# A nanobody against a Pseudomonas transcriptional antiterminator, one candidate at a time

The target is a transcriptional antiterminator from Pseudomonas; the sequence shown may be one domain of it.

Target sequence: MTYQPLDCGLYDFIEMVCMRHNLLDVEMLDGQRIKARALTTKTSASKEEYLQLESPNLLQEVRLDMISAITVMDEGEGYQRKDFTIGSCAI

Starting nanobody, numbered sequentially along the chain: QVQLQESGGGLVQAGGSLRLSCAVSGISVSTVNMYWYRQAPGKQRELVAIILPNGRKYYADSAKGRFTISRDNTKNTVYLQMDNLKPEDTAVYYCNARRGTDNYWGQGTQVTVSS

The predicted pose of the binder on its target:
């Protein structure tokens, strides 16, 4: 599937969770759920952007535009589910 | 009470076109992820196309350049325009709506492409 960049402040959210190494529950468009800590983002040679996720002894990457939603799971952060599929900038 | 009903399937010659419709009630098609899947006899169900609430569209490689997903919010209906059809496109086509843990399927519409 052709990559489509995120808009509307979602990059700021991704940067924040990476900087804080938050524990995330990542919902994928295909229905998969991944519970892991945010590490960093990477850009492939074809300009696709990925979020690197860390579990004990496992490093995996997900393409940013295939994310449906992310919930930050860290104690003290409160439950905050961020939906990637709605137009948060669009009125 | 959420219902999805596909229509527009049928028999068509190779090279022809069909437009499938998915009429939705009980939820707004603009608020959920909408999918088209297909399943040929003896094969696994495969993704064809996605349209997201924000208007982003995705296509499987087998559909790129021939199929177009679209949405009419006033009719609460999602479409799949299928052009340059091939015998390999013969399948039951399903629409699917997802939001969080909610997952709704239609009953499917048969598409048969003759050589």
């Amino acid at each position: 599937m052709t990559y489509q960049p995120l808009d509307c402040g979602l990059y700021d959210f991704i940067e924040m969770v990476c900087m804080r190494h938050n524990l995330l529950d990542v919902e994928m468009l295909d229905g998969q759920r991944i519970k892991a800590r945010a590490l960093t983002t990477k850009t492939s040679a074809s300009k696709e952007e990925y979020l690197q996720l860390e579990s004990p002894n496992l490093l995996q990457e997900v393409r940013l535009d295939m994310i449906s939603a992310i919930t930050v799971m860290d104690e003290g952060e409160g439950y905050q589910r961020k939906d990637f599929t709605i137009g948060s900038c669009a009125i | 009470q959420v219902q999805l009903q596909e229509s527009g399937g049928g028999l068509v010659q190779a090279g022809g076109s069909l437009r499938l419709s998915c009429a939705v009630s009980g939820i707004s098609v603009s608020t959920v992820n909408m999918y088209w899947y297909r399943q040929a006899p003896g094969k696994q169900r495969e993704l064809v196309a996605i349209i997201l609430p924000n208007g982003r569209k995705y296509y499987a490689d087998s559909a790129k350049g021939r199929f177009t997903i679209s949405r009419d919010n006033t009719k609460n209906t999602v479409y799949l325009q299928m052009d340059n059809l091939k015998p390999e496109d013969t399948a039951v086509y399903y629409c699917n709506a997802r939001r969080g843990t909610d997952n709704y399927w239609g009953q499917g519409t048969q598409v048969t492409v003759s050589s």

Every structure and every verdict on binding below is computed; none has been measured.

1. The first candidate makes one swap in CDR2 of the starting nanobody, Arg56Leu. For the binder carrying Arg56Leu, the association with the target is predicted to be strongly disfavored relative to the incumbent, which here is the starting design and stays so. In the incumbent, Arg56 lies against target Gln4, and its side chain hydrogen-bonds to the backbone of target Phe84. The model finds no reliable placement for Leu56. A likely reason is that leucine, with no polar group on its side chain, cannot replace that hydrogen bond.

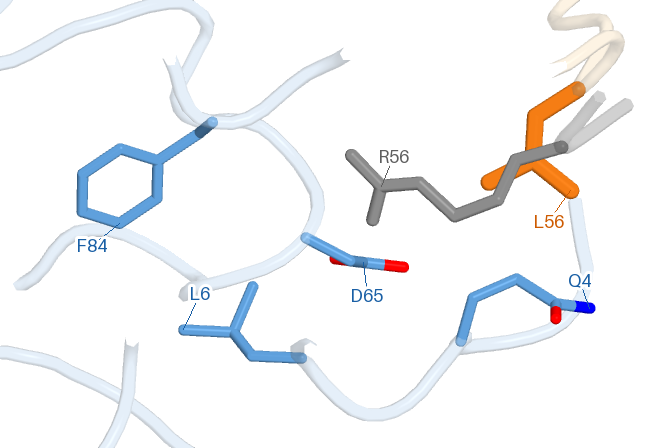
Close-up of Arg56Leu, with the old side chain in gray, the new one in orange and target residues Gln4, Leu6, Asp65 and Phe84 in blue. Only one of the repeated predictions is pictured each time, with dashes for its possible hydrogen bonds; some don't hold up in repeat predictions, and the text doesn't count them.

2. The next candidate carries Tyr59Arg, also in CDR2. In the Tyr59Arg variant, recognition of the target is predicted to be poorer, and the incumbent is kept. Tyr59 sits at the fringe of the interface, making only slight contact with target Met1. The arginine has no dependable modelled position, so the contacts don't show what goes wrong. The swap does add a positive charge where the incumbent has none, which may be part of the cost.

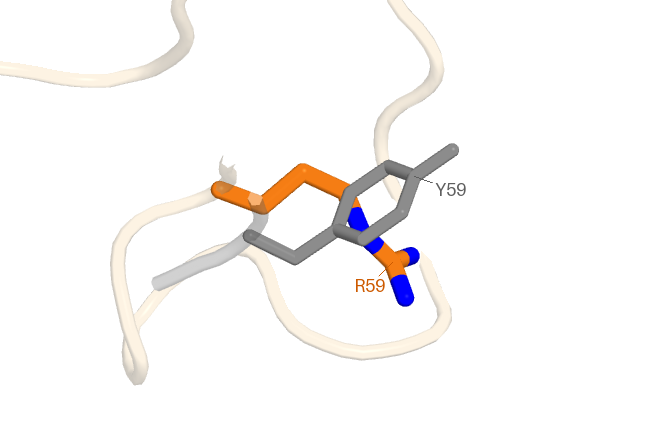
Close-up of Tyr59Arg; no target residue is close enough to be drawn.

3. This candidate combines three swaps: Pro53Val and Lys57Ile in CDR2, and Arg98Trp in CDR3. What happens to binding with this trio is that it is predicted to go down by a large margin, so the incumbent remains. Before the change, Pro53 rests on target Thr85 and Ile86, the backbone of Lys57 hydrogen-bonds to target Gln4, and the side chain of Arg98 hydrogen-bonds to the backbone of target Asp30. None of the replacements is placed with confidence. Tryptophan is much bulkier than arginine and uncharged, so it may fit poorly near Asp30, but the trio can't be separated into individual effects.

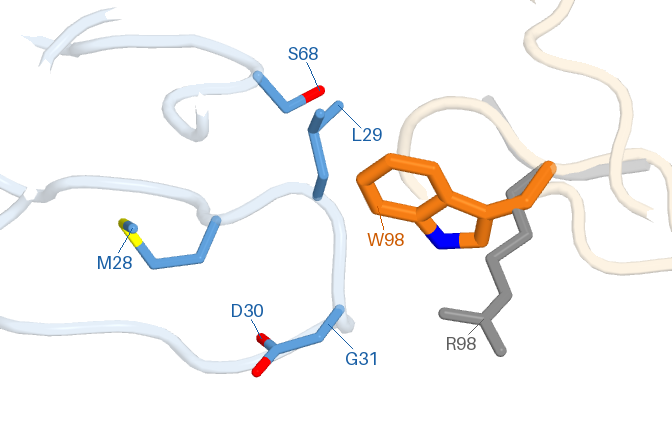
Close-up of Arg98Trp, the variant laid onto the earlier design's pose, with target residues Met28, Leu29, Asp30, Gly31 and Ser68.

4. Here the swaps are Ser28Thr in CDR1, with Gly100Asp and Thr101Ser in CDR3. For the binder carrying all three, the association with the target is expected to be disfavored relative to the incumbent, which is retained. The incumbent has little to lose at these positions: Gly100 only grazes target Glu27 and Arg81, and Ser28 and Thr101 have no lasting contact. The new residues have no trustworthy pose, so the contacts leave the result unexplained. An aspartate here could meet either a repelling Glu27 or an attracting Arg81.

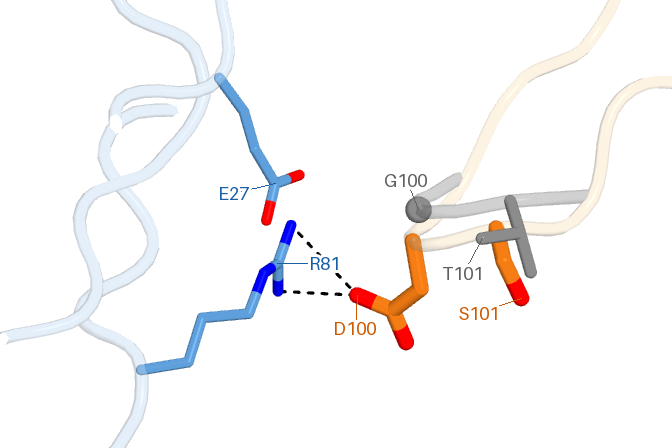
Close-up of Gly100Asp and Thr101Ser, with target residues Glu27 and Arg81.

5. Another trio follows: Tyr35Ile in CDR1, with Arg98Pro and Gly100Asp in CDR3. In this variant, recognition of the target is predicted to be much better, and it becomes the incumbent. Tyr35 gives up its side-chain hydrogen bond to the backbone of target Leu29, and Arg98 gives up its own to the backbone of Asp30; Ile35 and Pro98 both lie against Asp30 instead. Asp100 now forms a salt bridge with target Arg33, a natural pairing of opposite charges. Nearby, the side chain of Asn33 takes up a hydrogen bond to the backbone of Leu29, while Arg56 loses its bond to Phe84. The gain belongs to the trio, since no single swap is isolated.

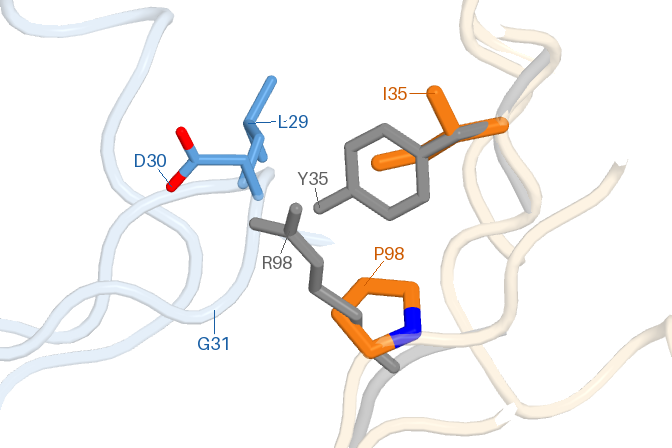
Close-up of Arg98Pro and Tyr35Ile, the old binder laid onto the new pose, with target residues Leu29, Asp30 and Gly31.

6. Building on that trio, this candidate swaps one CDR2 residue, Arg56Lys. What happens to binding with Arg56Lys is that it is predicted to go up, and the lysine is carried forward. Arg56 was resting on target Gln4. Lys56 instead hydrogen-bonds through its side chain to the backbone of target Pro5 and forms a salt bridge with target Asp7. Both residues are positively charged, so charge alone can't account for the difference; the new partners probably do.

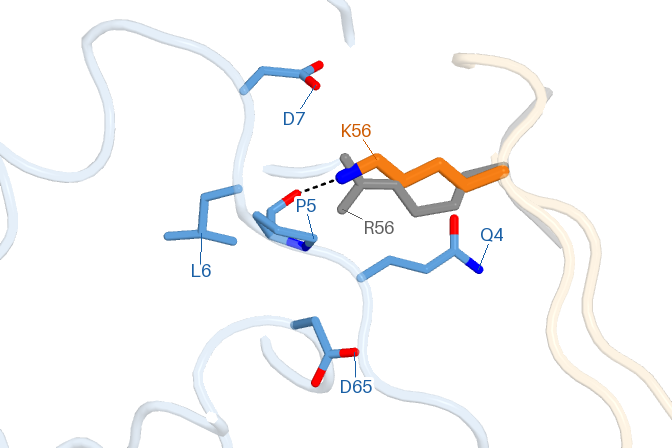
Close-up of Arg56Lys, with target residues Gln4, Pro5, Leu6, Asp7 and Asp65.

7. The swap here is Thr101Asp in CDR3. For the binder carrying Thr101Asp, the association with the target is predicted to be on par with the incumbent, which is left unchanged. Neither the threonine nor the aspartate keeps a steady contact with the target. That fits a position where even a new negative charge finds no close partner.

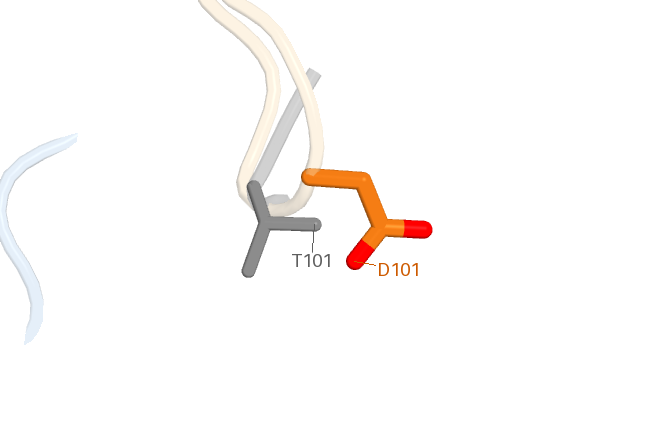
Close-up of Thr101Asp; no target residue is close enough to be drawn.

8. This candidate carries Met34Thr in CDR1. In the Met34Thr variant, recognition of the target is predicted to be intact, about equal to the incumbent's, and the methionine stays. Neither side chain has a lasting contact of its own. Pro98 gains a contact with target Gly31, but this brings no clear predicted benefit.

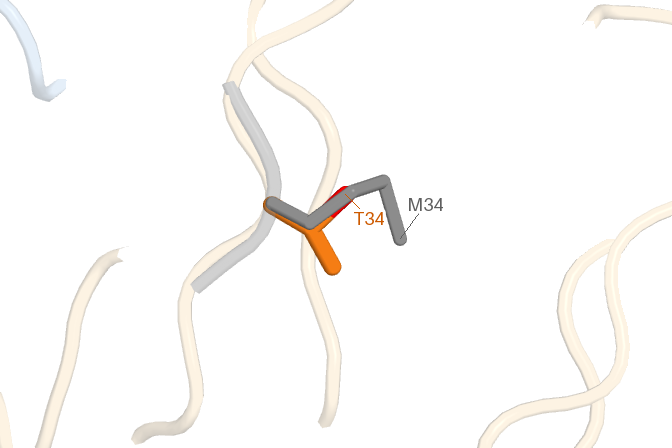
Close-up of Met34Thr; no target residue is close enough to be drawn.

9. Three swaps come together: Lys56Arg and Lys57Leu in CDR2, and Asp100Tyr in CDR3. What happens to binding with this set is that it is predicted to go down, so the incumbent holds. Arg56 returns to Gln4, without the lysine's links to Pro5 and Asp7. Leu57 keeps the backbone hydrogen bond to Gln4, which doesn't depend on the side chain. Tyr100 still lies against Arg33 but, being uncharged, cannot form the salt bridge. The losses at 56 and 100 both fit the result, though their shares are unknown.

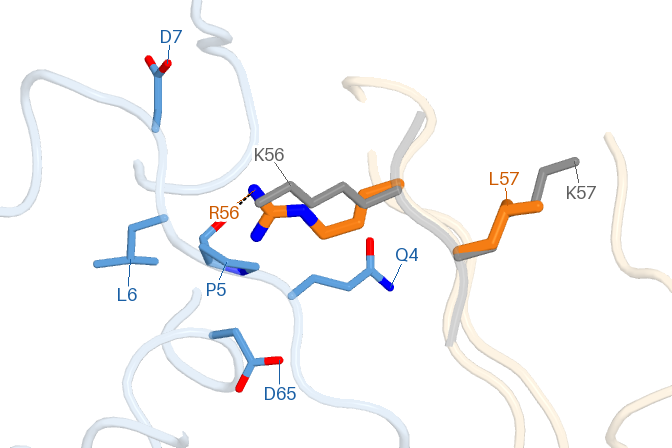
Close-up of Lys56Arg and Lys57Leu, with target residues Gln4, Pro5, Leu6, Asp7 and Asp65.

10. Position 59 in CDR2 is revisited with Tyr59Pro. For the binder carrying Tyr59Pro, the association with the target is predicted to be level with the incumbent's, and the tyrosine is kept. Both residues only skim target Met1, and the side chain of Asp61 picks up a hydrogen bond to that residue's backbone. With so slight a contact at stake, it makes sense that an uncharged replacement costs little.

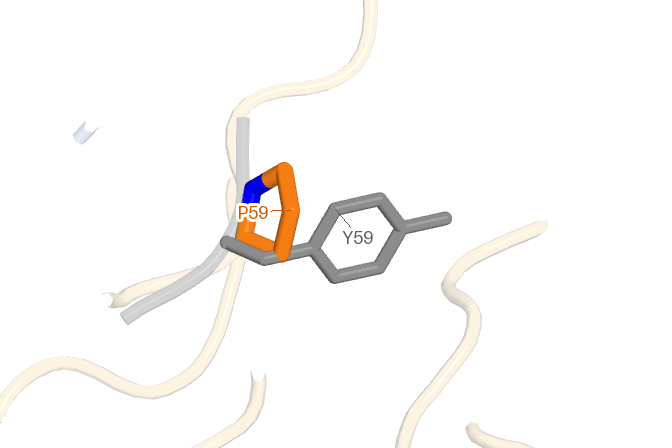
Close-up of Tyr59Pro; no target residue is close enough to be drawn.

11. This candidate joins Asn33Gly in CDR1 to Leu52Tyr and Pro53Ala in CDR2. In this variant, recognition of the target is predicted to be much poorer, and the incumbent stands. Asn33 had been using its side chain to hydrogen-bond to the backbone of Leu29 and to target Ser68. Leu52 was resting on Leu29 and Thr85, and Pro53 on Thr85. None of the new residues is reliably positioned. Glycine has no side chain to replace asparagine's hydrogen bonds, a plausible part of the loss, but the three effects remain entangled.

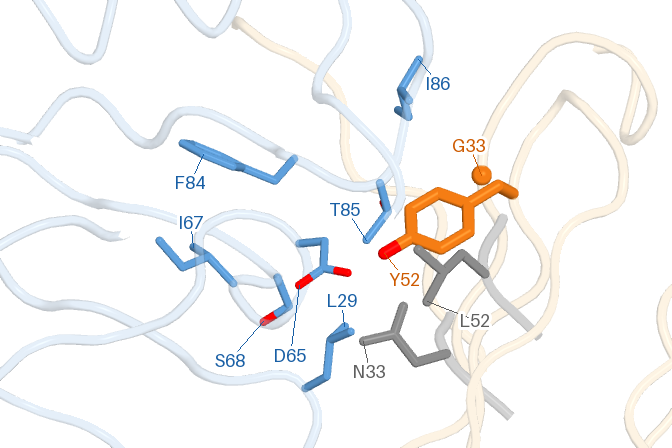
Close-up of Leu52Tyr and Asn33Gly, with target residues Leu29, Asp65, Ile67, Ser68, Phe84, Thr85 and Ile86.

12. The swap is Asp100Glu in CDR3, which keeps the charge and lengthens the side chain. What happens to binding with Asp100Glu is that it is predicted to stay put, and the aspartate remains. The salt bridge with Arg33 disappears, and Glu100 shows no steady contact in its place. The contacts alone would suggest a loss; perhaps a negative charge in this neighborhood is enough.

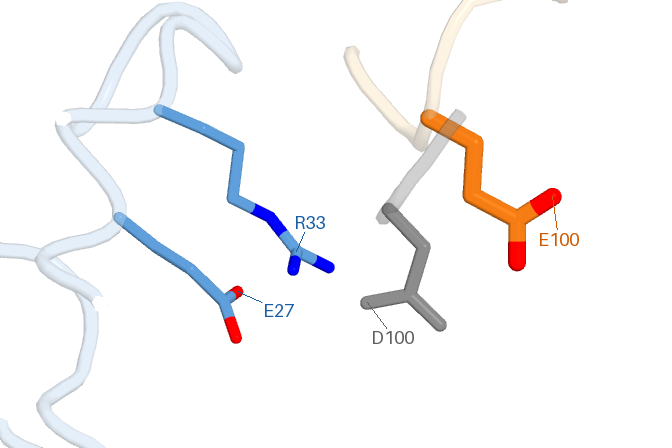
Close-up of Asp100Glu, with target residues Glu27 and Arg33.

13. In CDR2, this candidate carries Tyr58Pro. For the binder carrying Tyr58Pro, the association with the target is predicted to be strongly disfavored relative to the incumbent, which is retained. Tyr58 touches target Met1, Gln4, Leu29, Asp65 and Met66, and hydrogen-bonds to Asp65. The proline has no convincing pose. It is smaller, lacks an aromatic ring and has no hydroxyl, so it probably can't cover the same ground.

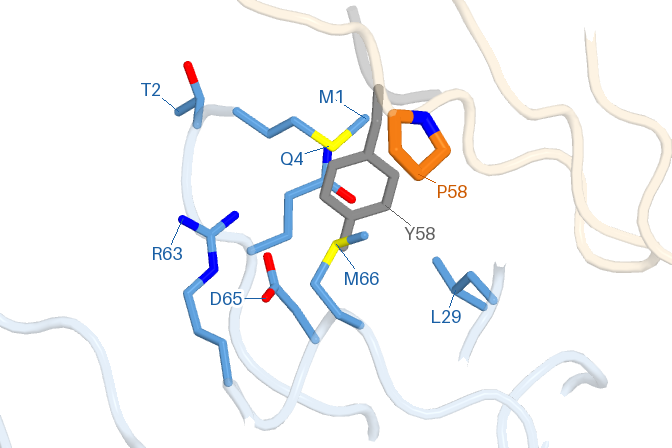
Close-up of Tyr58Pro, with target residues Met1, Thr2, Gln4, Leu29, Arg63, Asp65 and Met66.

14. This candidate makes the CDR1 swap Val32Tyr. In the Val32Tyr variant, recognition of the target is predicted to be better, and Tyr32 joins the incumbent. Neither valine nor tyrosine has a steady contact with the target. The changes appear in CDR3: the backbone of Asp100 gains a hydrogen bond to Glu27, and Arg99 lies against Arg81, a pairing of like charges that is not obviously helpful. Any benefit may therefore be indirect, and the contacts don't settle how it arises.

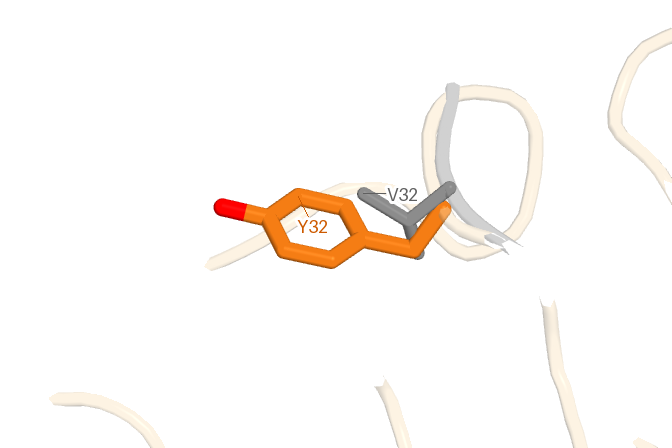
Close-up of Val32Tyr; no target residue is close enough to be drawn.

15. On that background comes Pro53Tyr in CDR2. What happens to binding with Pro53Tyr is that it is predicted to go down sharply, so the proline stays. Pro53 rests on Thr85 and Ile86, and the tyrosine can't be placed there with any confidence. Its much larger side chain may simply not fit where the compact proline does.

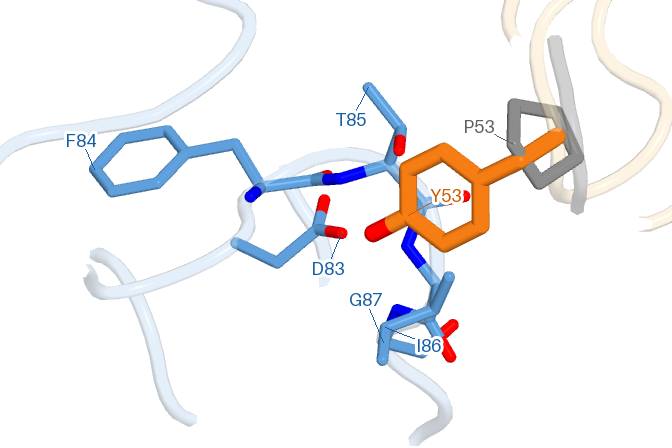
Close-up of Pro53Tyr, the variant laid onto the earlier design's pose, with target residues Asp83, Phe84, Thr85, Ile86 and Gly87.

16. The swap here is Asp100Ile in CDR3. For the binder carrying Asp100Ile, the association with the target is predicted to be far weaker than the incumbent's, and the incumbent is unchanged. Asp100 has a salt bridge with Arg33, backbone hydrogen bonds to Glu27 and Arg33, and a contact with Arg81. Ile100 merely lies against Glu27 and Arg33, and Arg99 loses its contact with Arg81. An uncharged, greasy side chain is probably a poor partner for such charged surroundings.

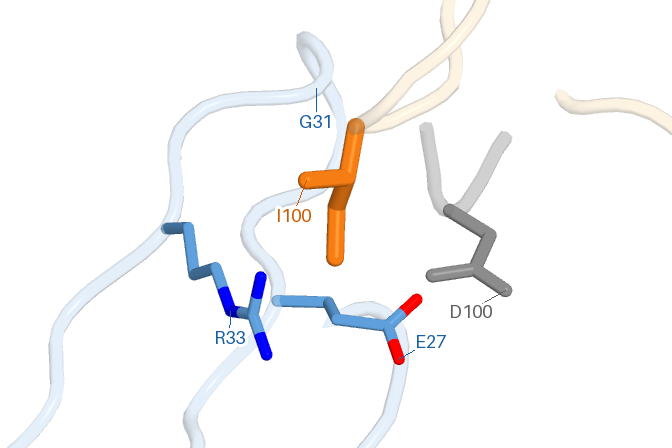
Close-up of Asp100Ile, the old binder laid onto the new pose, with target residues Glu27, Gly31 and Arg33.

17. This candidate combines Ile35Tyr in CDR1 with Pro53Ala and Lys56Arg in CDR2. In this variant, recognition of the target is predicted to be much poorer, and the incumbent is kept. Two of the swaps restore starting residues. At stake are Ile35's contact with Asp30, Pro53's with Thr85 and Ile86, and Lys56's with Gln4, along with its side-chain hydrogen bond to the backbone of Pro5. None of the replacements has a dependable pose. Alanine offers less surface than proline, which may contribute, but the blame can't be divided.

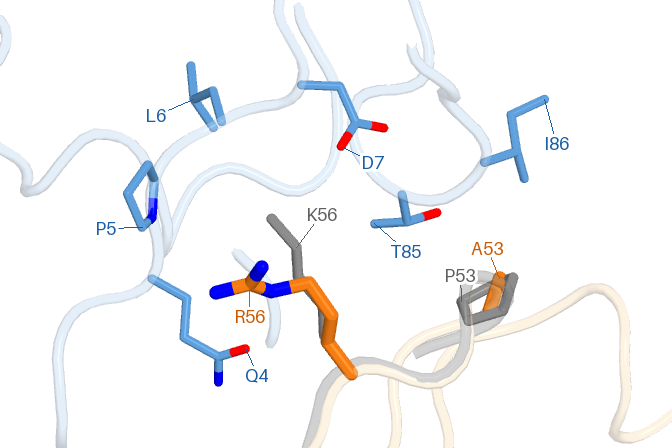
Close-up of Lys56Arg and Pro53Ala, the variant laid onto the earlier design's pose, with target residues Gln4, Pro5, Leu6, Asp7, Thr85 and Ile86.

18. The last candidate carries Leu52Glu in CDR2. What happens to binding with Leu52Glu is that it is predicted to go down by a large margin, leaving the incumbent in place. Leu52 rests on Leu29 and Thr85, while the glutamate has no reliable pose. Placing a negative charge where a greasy side chain was in contact with leucine is a likely cause.

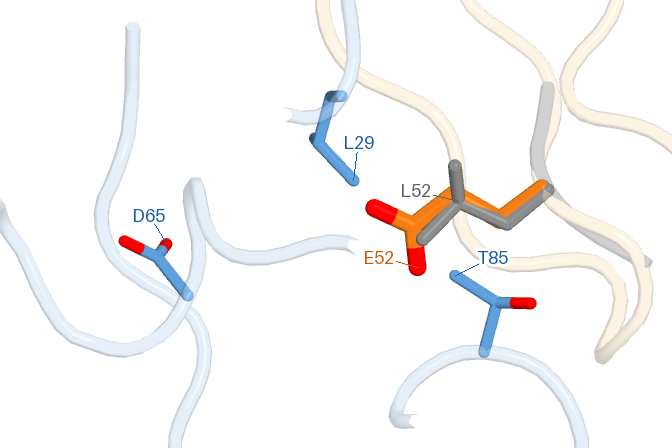
Close-up of Leu52Glu, the variant laid onto the earlier design's pose, with target residues Leu29, Asp65 and Thr85.

The overall best is therefore the incumbent from candidate 14, with Val32Tyr, Tyr35Ile, Arg56Lys, Arg98Pro and Gly100Asp. It is predicted to bind far better than the starting nanobody, and its modelled interface is confident.

Final sequence: QVQLQESGGGLVQAGGSLRLSCAVSGISVSTYNMIWYRQAPGKQRELVAIILPNGKKYYADSAKGRFTISRDNTKNTVYLQMDNLKPEDTAVYYCNAPRDTDNYWGQGTQVTVSS

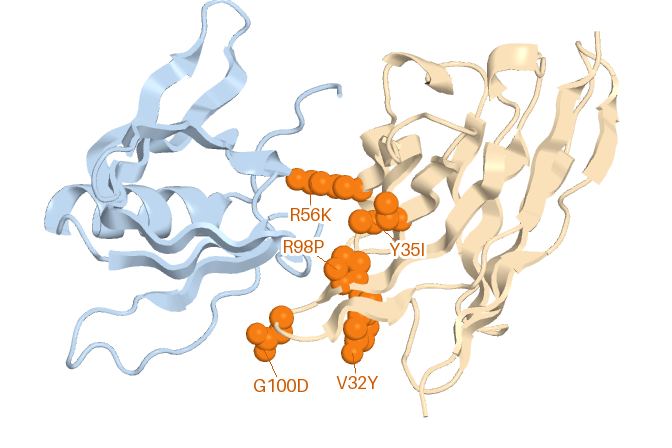
The whole final complex, with the target in pale blue, the binder in pale orange and the side chains that differ from the start as orange spheres.

**What this target wants from a binder**

The predictions favor a CDR2 that carries much of the interface. Position 52 needs a greasy side chain against Leu29 and Thr85: glutamate alone is strongly disfavored, and tyrosine fails in a mixed set. Position 53 favors compact proline beside Thr85 and Ile86; tyrosine alone fares far worse, while valine and alanine appear only in losing combinations. Tyr58 should stay, since its broad contacts and its hydrogen bond to Asp65 are not replaced by proline.

At position 56, lysine is favored over arginine, near Pro5 and the acidic Asp7, and leucine is a poor choice. Position 57 contacts Gln4 through its backbone, so its side chain may matter less, though it was never tested alone.

In CDR3, position 100 favors a negative charge near Arg33 and Arg81. Aspartate and glutamate are predicted to be equivalent, isoleucine is far worse, and tyrosine appears only in a losing set. Yet aspartate came in with both a losing and a winning trio, so its setting matters. Ile35 and Pro98 arrived in that winning trio, and their separate contributions remain unknown. Tyr32 is favored over valine for reasons the contacts don't reveal.

Asn33 makes useful-looking hydrogen bonds, but was changed only alongside other residues. Positions 34 and 101 tolerate the single swaps tried, and 59 accepts proline but not arginine. The clearest things to avoid are a charge at 52, bulk at 53, and the loss of the tyrosine at 58 or of the acid at 100.